# Fitting a minibinder to a staphylococcal FGGY kinase

The starting design is a 93-residue minibinder that lays its second and third helices, two strands and several loops against part of an FGGY family carbohydrate kinase from Staphylococcus aureus. Its first strand pairs with a target strand, backbone to backbone. All structures and outcomes here are computed, and none is measured.

Target sequence: GRPIYHASVWQSRQTQSICHELKEQGHEETFRNKTGLLLDPYFAGTKVKWILDNVDGAREKAENGDLLFGTIDTWLVWKLSGGEAHITDYSDASRTLMYNIYDLQWDDELLDLLNVPKQLLPEVKESSEIYAHTK

Starting binder, the first lead: QSSEEFREEFNREFSALMDEIKEKGASPSEIIIRLKDHVHKYYPDMSVIFPKNPKLADGSDGSLIIYSDSDDDDDDDDVESVLRRLESFLRRN

Predicted complex (target, then binder):
């Protein structure tokens, strides 16, 4: 079997155009006011958009609930919970460009602007709570 | 510090950490915290997209979609190598 998309194929400069387009459309203030972050290729939300837009079958799988997004802690908890817990903490969520740091939830407007299906995203918990889900 | 020295340092410390966990044992939460902290020290921006059911996706053990902020192909291989080492370690424990 082969991975859906190999890490060596994803290049950070490819998301620079996504950031430029969102800035030209006038959305930087919306992202900053909700996340405290500037539009920058550094943050995961633009990379998720790129993958879903450019990797064959990825968007369909994400919309069907067949793909999951997370950070390293998300992935570790998923593996150690035997596939029972898909969670991240507030610190990691806040760095994605997709999380509203004032409402403490994934932001529907930001997800629409990035065209990211909410099914992809983990639940957000306190750091100590996420580690309690492991076996 | 060169890319090679960076990678060697990461791998040396990672191997030492895994050996310590094997010898002393650790709770699942302790394993996560220590492994996450080590990976975060060297790769603070790592995020993944992975299949919910790896056995049913393509008939493989799982597929990882990993990204990097760098154009350097060596950095991408490092991230994939890190995740594969973690997965192998977790499978054994």
């Amino acid at each position: 079997g082969r991975p859906i998309y190999h890490a060596s194929v994803w290049q950070s400069r490819q998301t620079q155009s996504i950031c430029h387009e969102l800035k030209e459309q006038g959305h930087e203030e919306t992202f900053r006011n909700k996340t405290g972050l500037l539009l920058d290729p550094y943050f995961a939300g633009t990379k998720v958009k790129w993958i879903l837009d450019n990797v064959d079958g990825a968007r369909e799988k994400a919309e069907n609930g067949d793909l999951l997004f997370g950070t390293i802690d998300t992935w570790l908890v998923w593996k150690l919970s035997g596939g029972e817990a898909h969670i991240t903490d507030y610190s990691d969520a806040s760095r994605t460009l997709m999380y509203n740091i004032y409402d403490l939830q994934w932001d529907d407007e930001l997800l629409d602007l990035l065209n990211v299906p909410k099914q992809l995203l983990p639940e957000v918990k306190e750091s100590s709570e996420i580690y309690a889900h492991t076996k | 510090q060169s890319s090679e020295e960076f990678r060697e340092e990461f791998n040396r410390e990672f191997s030492a950490l895994m050996d310590e966990i094997k010898e002393k044992g650790a709770s699942p939460s302790e394993i996560i915290i220590r492994l996450k902290d080590h990976v975060h020290k060297y790769y603070p921006d790592m995020s993944v997209i992975f299949p919910k059911n790896p056995k049913l996706a393509d008939g493989s053990d799982g597929s990882l979609i990993i990204y990097s902020d760098s154009d350097d192909d060596d950095d991408d291989d490092d991230v994939e190598s890190v995740l594969r080492r973690l997965e192998s370690f977790l499978r054994r424990n």

## The loops and the paired strand

Is S63A worth making, given that the binder's loop residue Ser63 rests on target Ile4? Not for binding; no change is expected. Alanine only grazes target Pro3, Tyr5 and His6, and a salt bridge between binder Asp69 and target Lys47 disappears, apparently at little cost.

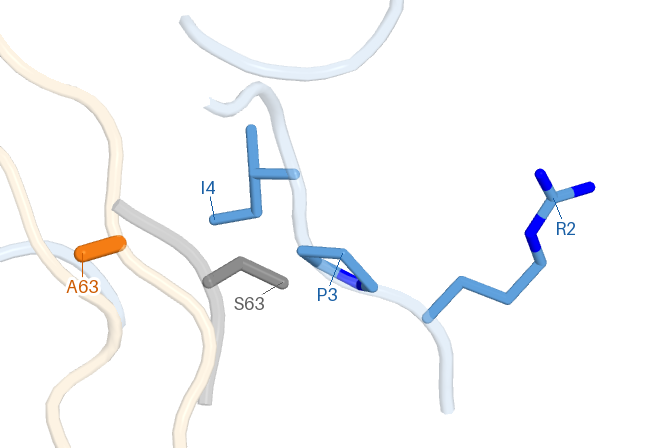
S63A is shown near target Arg2, Pro3 and Ile4, with the old side chain gray, the new one orange and target residues blue. These views use one predicted model apiece and draw its polar contacts as dashes; some don't hold up in repeat predictions, and the text doesn't count them.

What is the likely effect of D45E, where the loop aspartate hydrogen-bonds to target Tyr42 and lies against it? Likely no real change in predicted binding. The longer glutamate keeps those contacts and forms a salt bridge with target Arg95. Binder Asp69 again loses its bridge, so gain and loss may cancel.

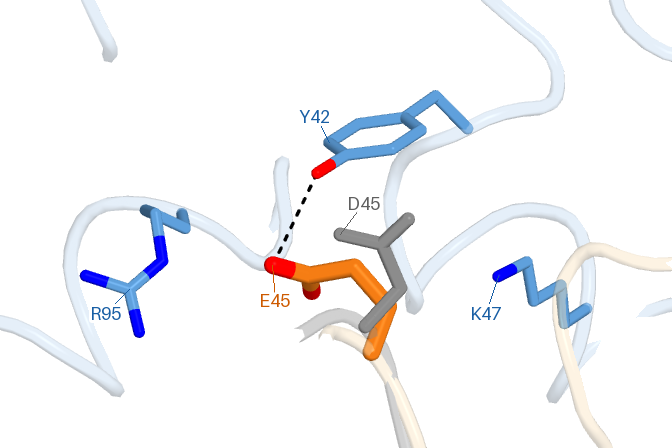
D45E is shown with target Tyr42, Lys47 and Arg95.

Is P51H deleterious, replacing a first-strand proline that brushes target Asp66 and Leu67? No, it is predicted to be neutral. Histidine settles against target Lys61 and Leu67, while binder Glu80 stops packing against target His6. The starting design remains the current lead.

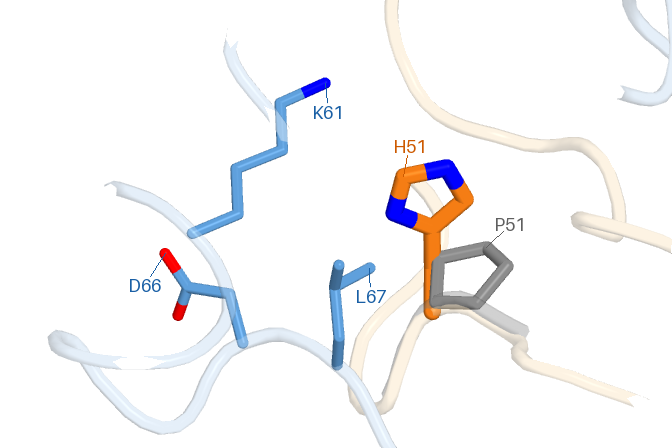
P51H is shown with target Lys61, Asp66 and Leu67.

## The helices and the stretch between them

Binder Leu90, in the third helix, sits against target Trp75, Lys79 and Leu80, so is L90Q worth it? Probably not; binding is predicted to fall. Glutamine stays against target Lys79 and hydrogen-bonds to its backbone, but lets go of Trp75 and Leu80. A polar bond seems a poor trade for that hydrophobic packing, and the edit is dropped.

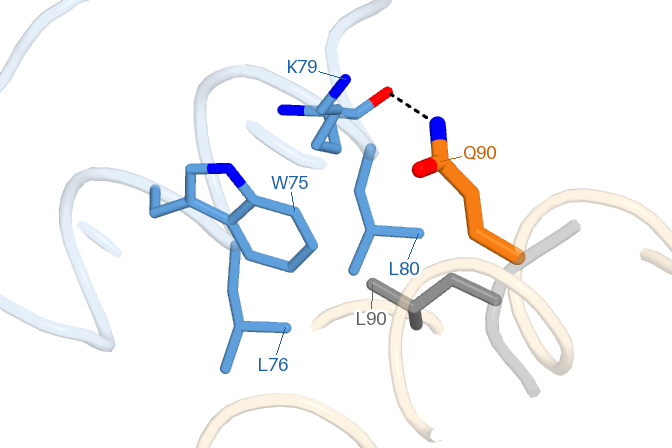
L90Q is shown with target Trp75, Leu76, Lys79 and Leu80.

What is likely to follow from Y67I, where the second-strand tyrosine touches target Trp10, Ala44 and Lys47? Computed binding stays about the same. Isoleucine keeps target Lys47 and finds Ile51 and Phe69, though binder Leu90 loses some contact. One nonpolar patch may be standing in for another.

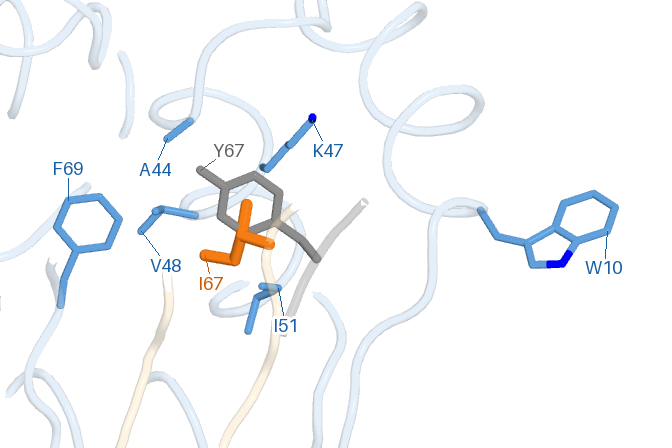
Y67I is shown with target Trp10, Ala44, Lys47, Ile51 and Phe69.

Does D71S harm binding, changing a loop aspartate that scarcely reaches target Ser12? No, the predicted effect is neutral. Serine makes the same faint contact, which suggests that the charge here contributes little.

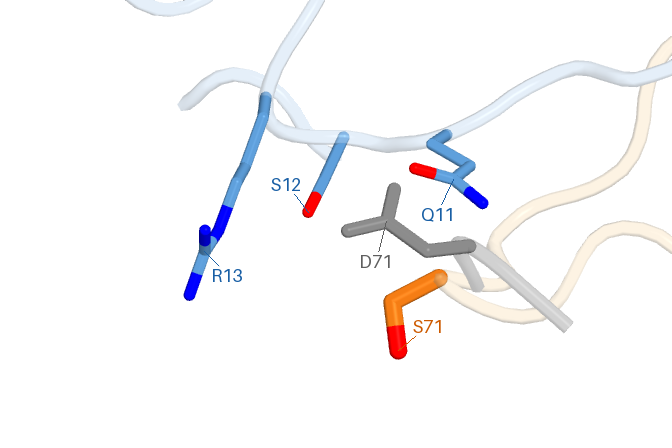
D71S is shown with target Gln11, Ser12 and Arg13.

Is L35R worthwhile in the second helix, where the leucine leans on target Leu76? Probably not; predicted binding falls sharply. Arginine hardly meets Leu76, and binder Ile32 also loses touch with it. The likely trouble is a charged group where two hydrophobic surfaces meet, since hiding a charge from water is costly. The binder keeps Leu35.

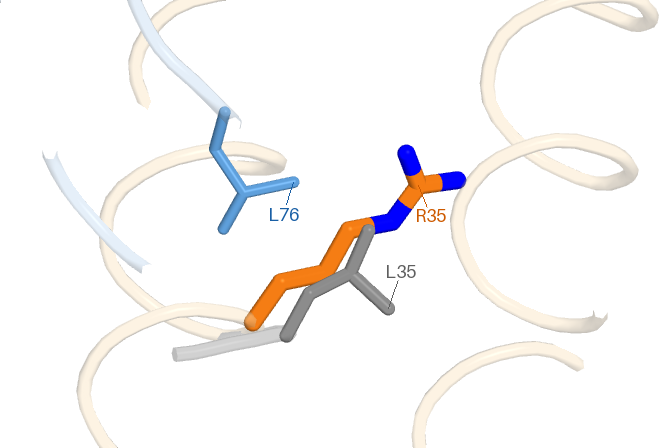
L35R is shown with target Leu76.

What does D76R do, at a third-helix aspartate that skims target Ala7 through Trp10? Likely nothing much to modelled binding. Arginine rests on target Val9, and binder Ser29 gains hydrogen bonds to target Tyr131 and Thr134. The contacts do not explain why these additions bring no benefit.

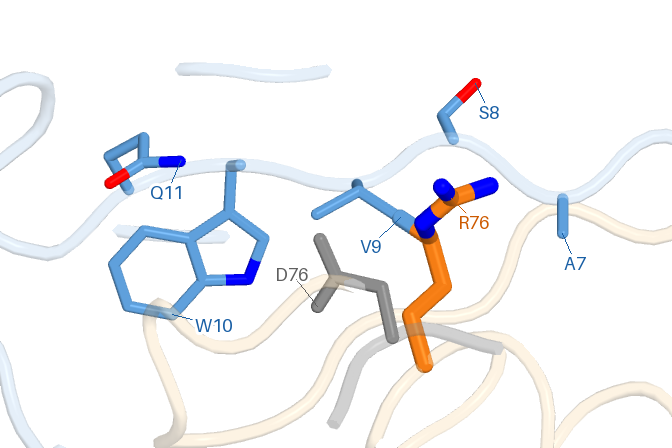
D76R is shown with target Ala7 through Gln11.

Is I32V deleterious, when the second-helix isoleucine nestles among target Leu76, Val77, Leu80, Tyr131 and Thr134? No, it is neutral in the prediction. Valine, one carbon smaller, holds on to only Leu76 and Tyr131 of that group. Isoleucine's extra reach apparently adds little.

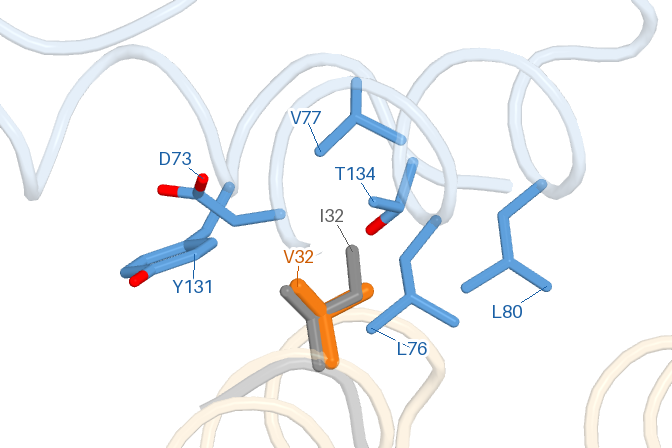
I32V is shown with target Leu76, Val77, Leu80, Tyr131 and Thr134.

Would E80D pay off, shortening a third-helix glutamate that hydrogen-bonds to target His6? Not for binding, which is expected to hold level. Aspartate has no lasting contact with the target, and binder Asp69 loses its salt bridge once more. Both polar links look dispensable.

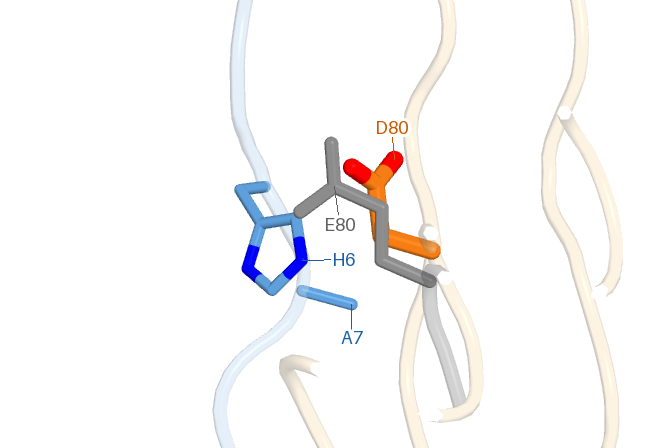
E80D is shown with target His6 and Ala7.

What is the likely effect of L64R, where the loop leucine lies against target Trp75? Little or no change in predicted binding. Arginine leaves Trp75 and only brushes target Tyr5. A loop may have enough freedom to turn an unwanted charge toward water.

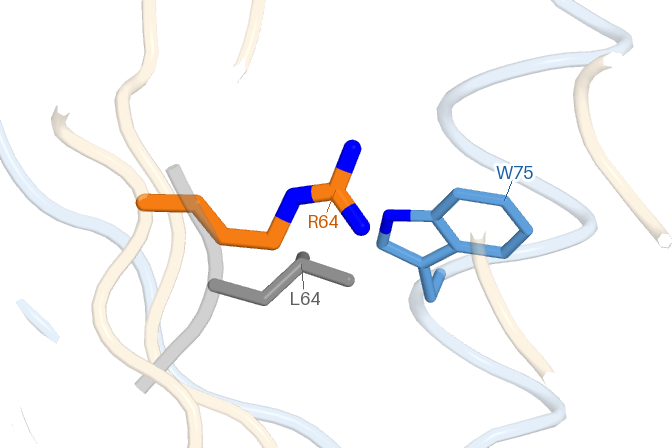
L64R is shown with target Trp75.

Is I32R deleterious, replacing the isoleucine that touches target Leu76, Val77, Leu80, Tyr131 and Thr134? No; it is predicted to be advantageous, and this design becomes the current lead. Arginine forms a salt bridge with target Asp73 while lying against Val77 and Ile130. Binder Ser29 also gains a hydrogen bond to target Thr134, and binder Leu83 meets target Ile72. Arginine probably suits this site because its carbon stem covers nonpolar surface while its tip reaches an opposite charge.

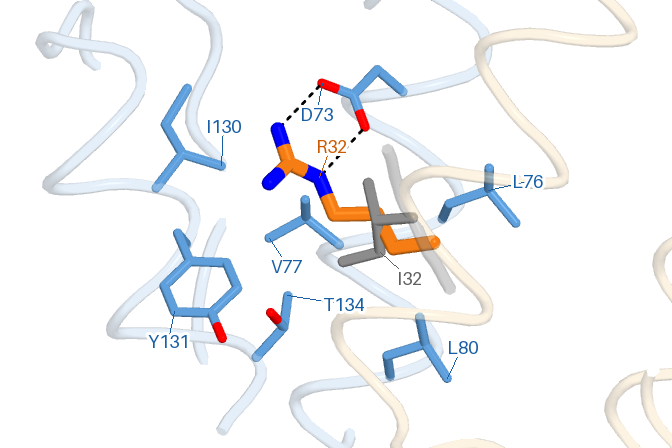
I32R is shown with target Asp73, Leu76, Val77, Ile130 and Tyr131.

## Around the target's Trp75 helix and nearby loops

With I32R in place, is K52R worth adding, where the loop lysine pairs its backbone with target Asp66 and lies along Leu68 and Trp78? Not for binding; no change is expected. Arginine keeps the pairing and both hydrophobic neighbors, and adds a hydrogen bond to the backbone of target Gly65. Either long side chain seems to do the job.

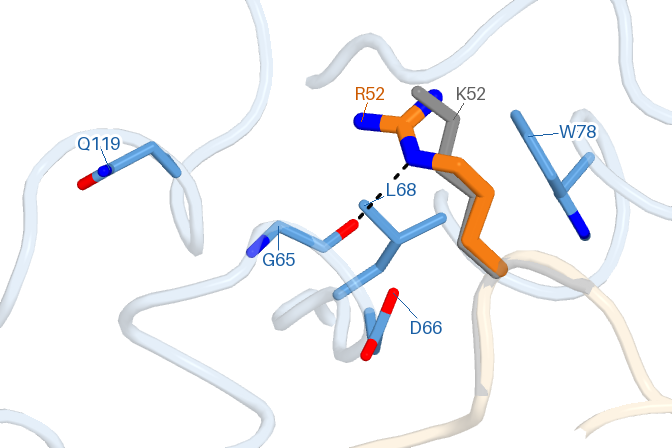
K52R is shown with target Gly65, Asp66, Leu68 and Trp78.

What comes of L86R, at a third-helix leucine resting on target Trp75? A large loss in binding is predicted. The binder shifts on the target, and arginine ends up hydrogen-bonded to target Thr35 and Ser94, against Gly36 and Leu37. These new bonds probably reflect a binder displaced because its original hydrophobic seat cannot accommodate the charge.

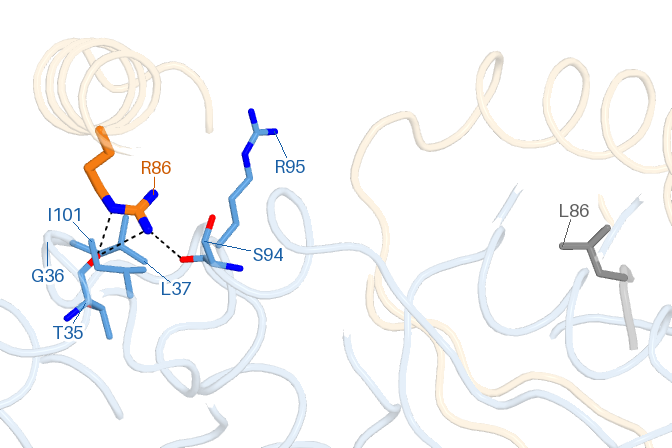
L86R is shown near target Thr35, Gly36, Leu37 and Ser94, with the old binder laid onto the new pose.

Does S29Q hurt, given that the second-helix serine touches target Tyr131 and hydrogen-bonds to Thr134? No, it is computed to be neutral. Glutamine makes both contacts too, so there appears to be room for a longer polar residue. The current lead still carries I32R alone.

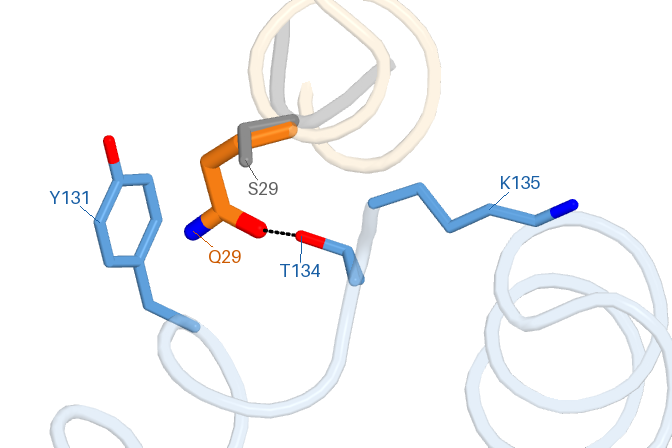
S29Q is shown with target Tyr131, Thr134 and Lys135.

Is D69G worth it, where the loop aspartate forms a salt bridge with target Lys47? Probably, yes. A gain in binding is predicted, and I32R+D69G becomes the current lead. Glycine only grazes target Tyr42 and Lys47, but elsewhere binder Asp61 bridges to target Lys79, binder Ser29 bonds to the backbone of target Tyr131, and binder Asp76 meets target Ala7. Glycine's flexibility may let the binder settle better, or removing a charge may ease repulsion in this aspartate-rich stretch.

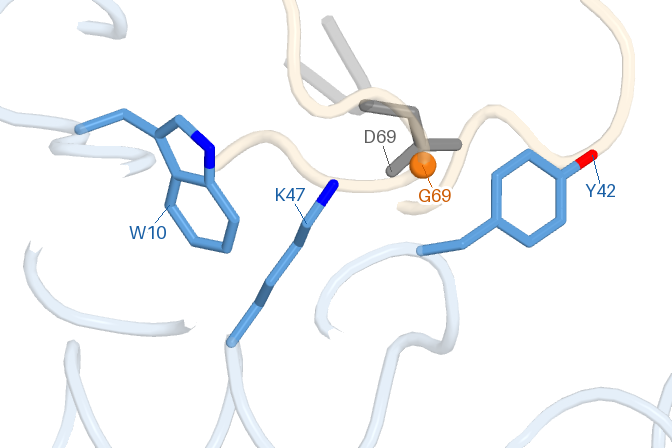
D69G is shown with target Trp10, Tyr42 and Lys47.

What is the likely effect of R32V, now that the arginine bridges to target Asp73 and contacts Val77, Leu80 and Ile130? Likely a loss in predicted binding, so arginine stays. Valine fits against target Leu76, Val77, Leu80, Tyr131 and Thr134 but cannot form the bridge. Valine and isoleucine fare alike in the starting design, and each trails arginine, which points to the charge pair as the advantage.

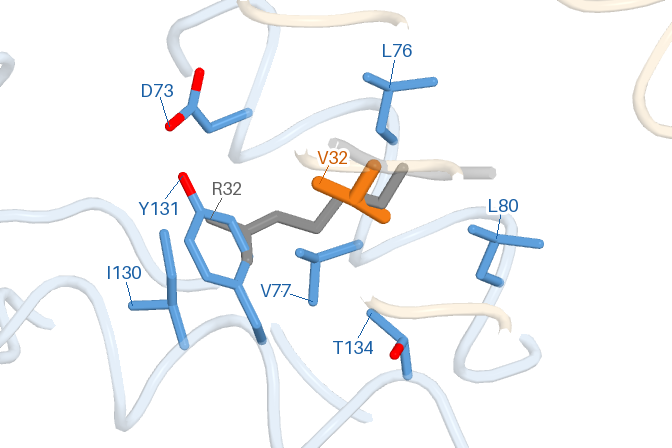
R32V is shown with target Asp73, Leu76, Val77, Leu80, Ile130 and Tyr131.

Is L86K deleterious, with the leucine now seated on target Trp75 and Leu76? Yes, and severely so in the prediction. The binder shifts, leaving lysine in glancing contact with target Trp10, and binder Arg32 loses target Val77. Lysine and arginine both upset the pose from position 86, which suggests that it needs a nonpolar side chain.

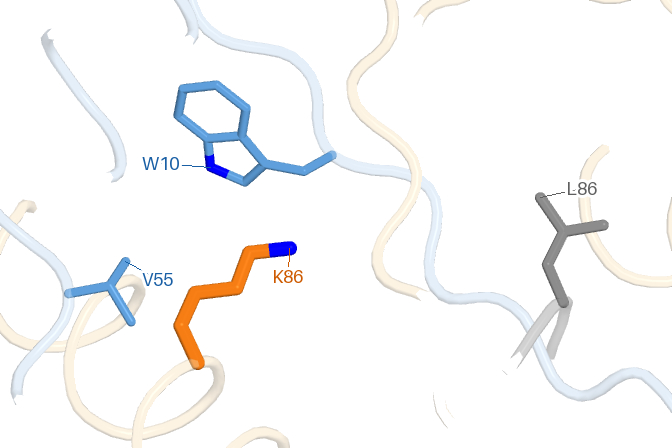
L86K is shown near target Trp10 and Val55, with the old binder laid onto the new pose.

Is there anything to gain from P28R, at a second-helix proline now only brushing target Leu80 and Thr134? Not for binding; it is expected to stay much the same. Arginine lies against target Leu80 and hydrogen-bonds to its backbone, while binder Ser29 loses its bond to target Tyr131. This may be an even exchange, and the edit is not kept.

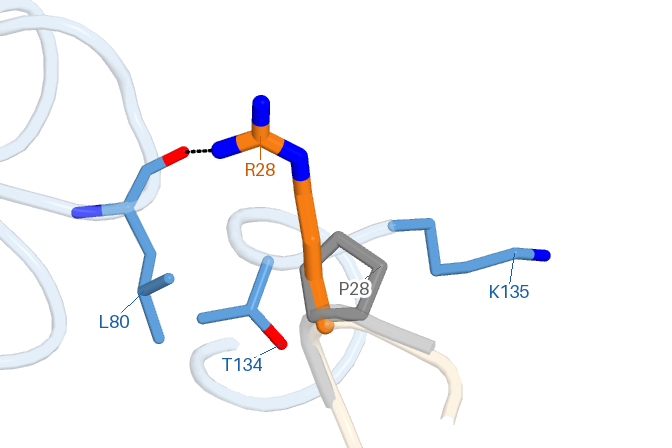
P28R is shown with target Leu80, Thr134 and Lys135.

## The whole interface

The best design overall is I32R+D69G. It is predicted to bind far better than the starting design, and its interface is modelled with confidence.

Final binder: QSSEEFREEFNREFSALMDEIKEKGASPSEIRIRLKDHVHKYYPDMSVIFPKNPKLADGSDGSLIIYSGSDDDDDDDDVESVLRRLESFLRRN

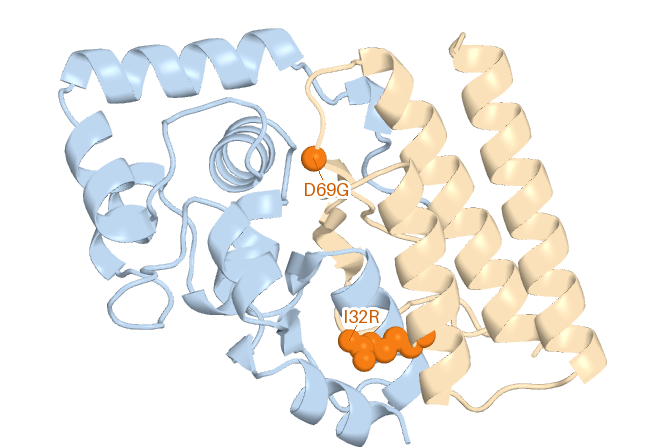
The final complex is shown with the target pale blue, the binder pale orange and the edits I32R+D69G as orange spheres.

The predictions favor a hydrophobic binder face against the target helix bearing Trp75 and Leu76. Binder Leu35, Leu86 and Leu90 appear to carry that contact, with Val39 and Leu83 alongside. Next to it they favor arginine at binder position 32, long enough to cross nonpolar surface and pair with target Asp73. At loop position 69 they prefer glycine to aspartate, even at the price of a salt bridge.

The modelled interface also includes backbone pairing from binder Val48, Phe50 and Lys52 to target Gly70, Leu68 and Asp66, with binder Ile49 and Phe50 supplying hydrophobic bulk. No edit tests positions 48 to 50, so their importance is inferred from the structure alone.

The changes to avoid, on these predictions, are a positive charge at binder position 35 or 86 and, less severely, a polar residue such as glutamine at 90. Binder positions 28, 29, 45, 51, 52, 63, 64, 67, 71, 76 and 80 tolerate the edits tried, but an extra hydrogen bond or salt bridge there brings no clear gain in predicted binding.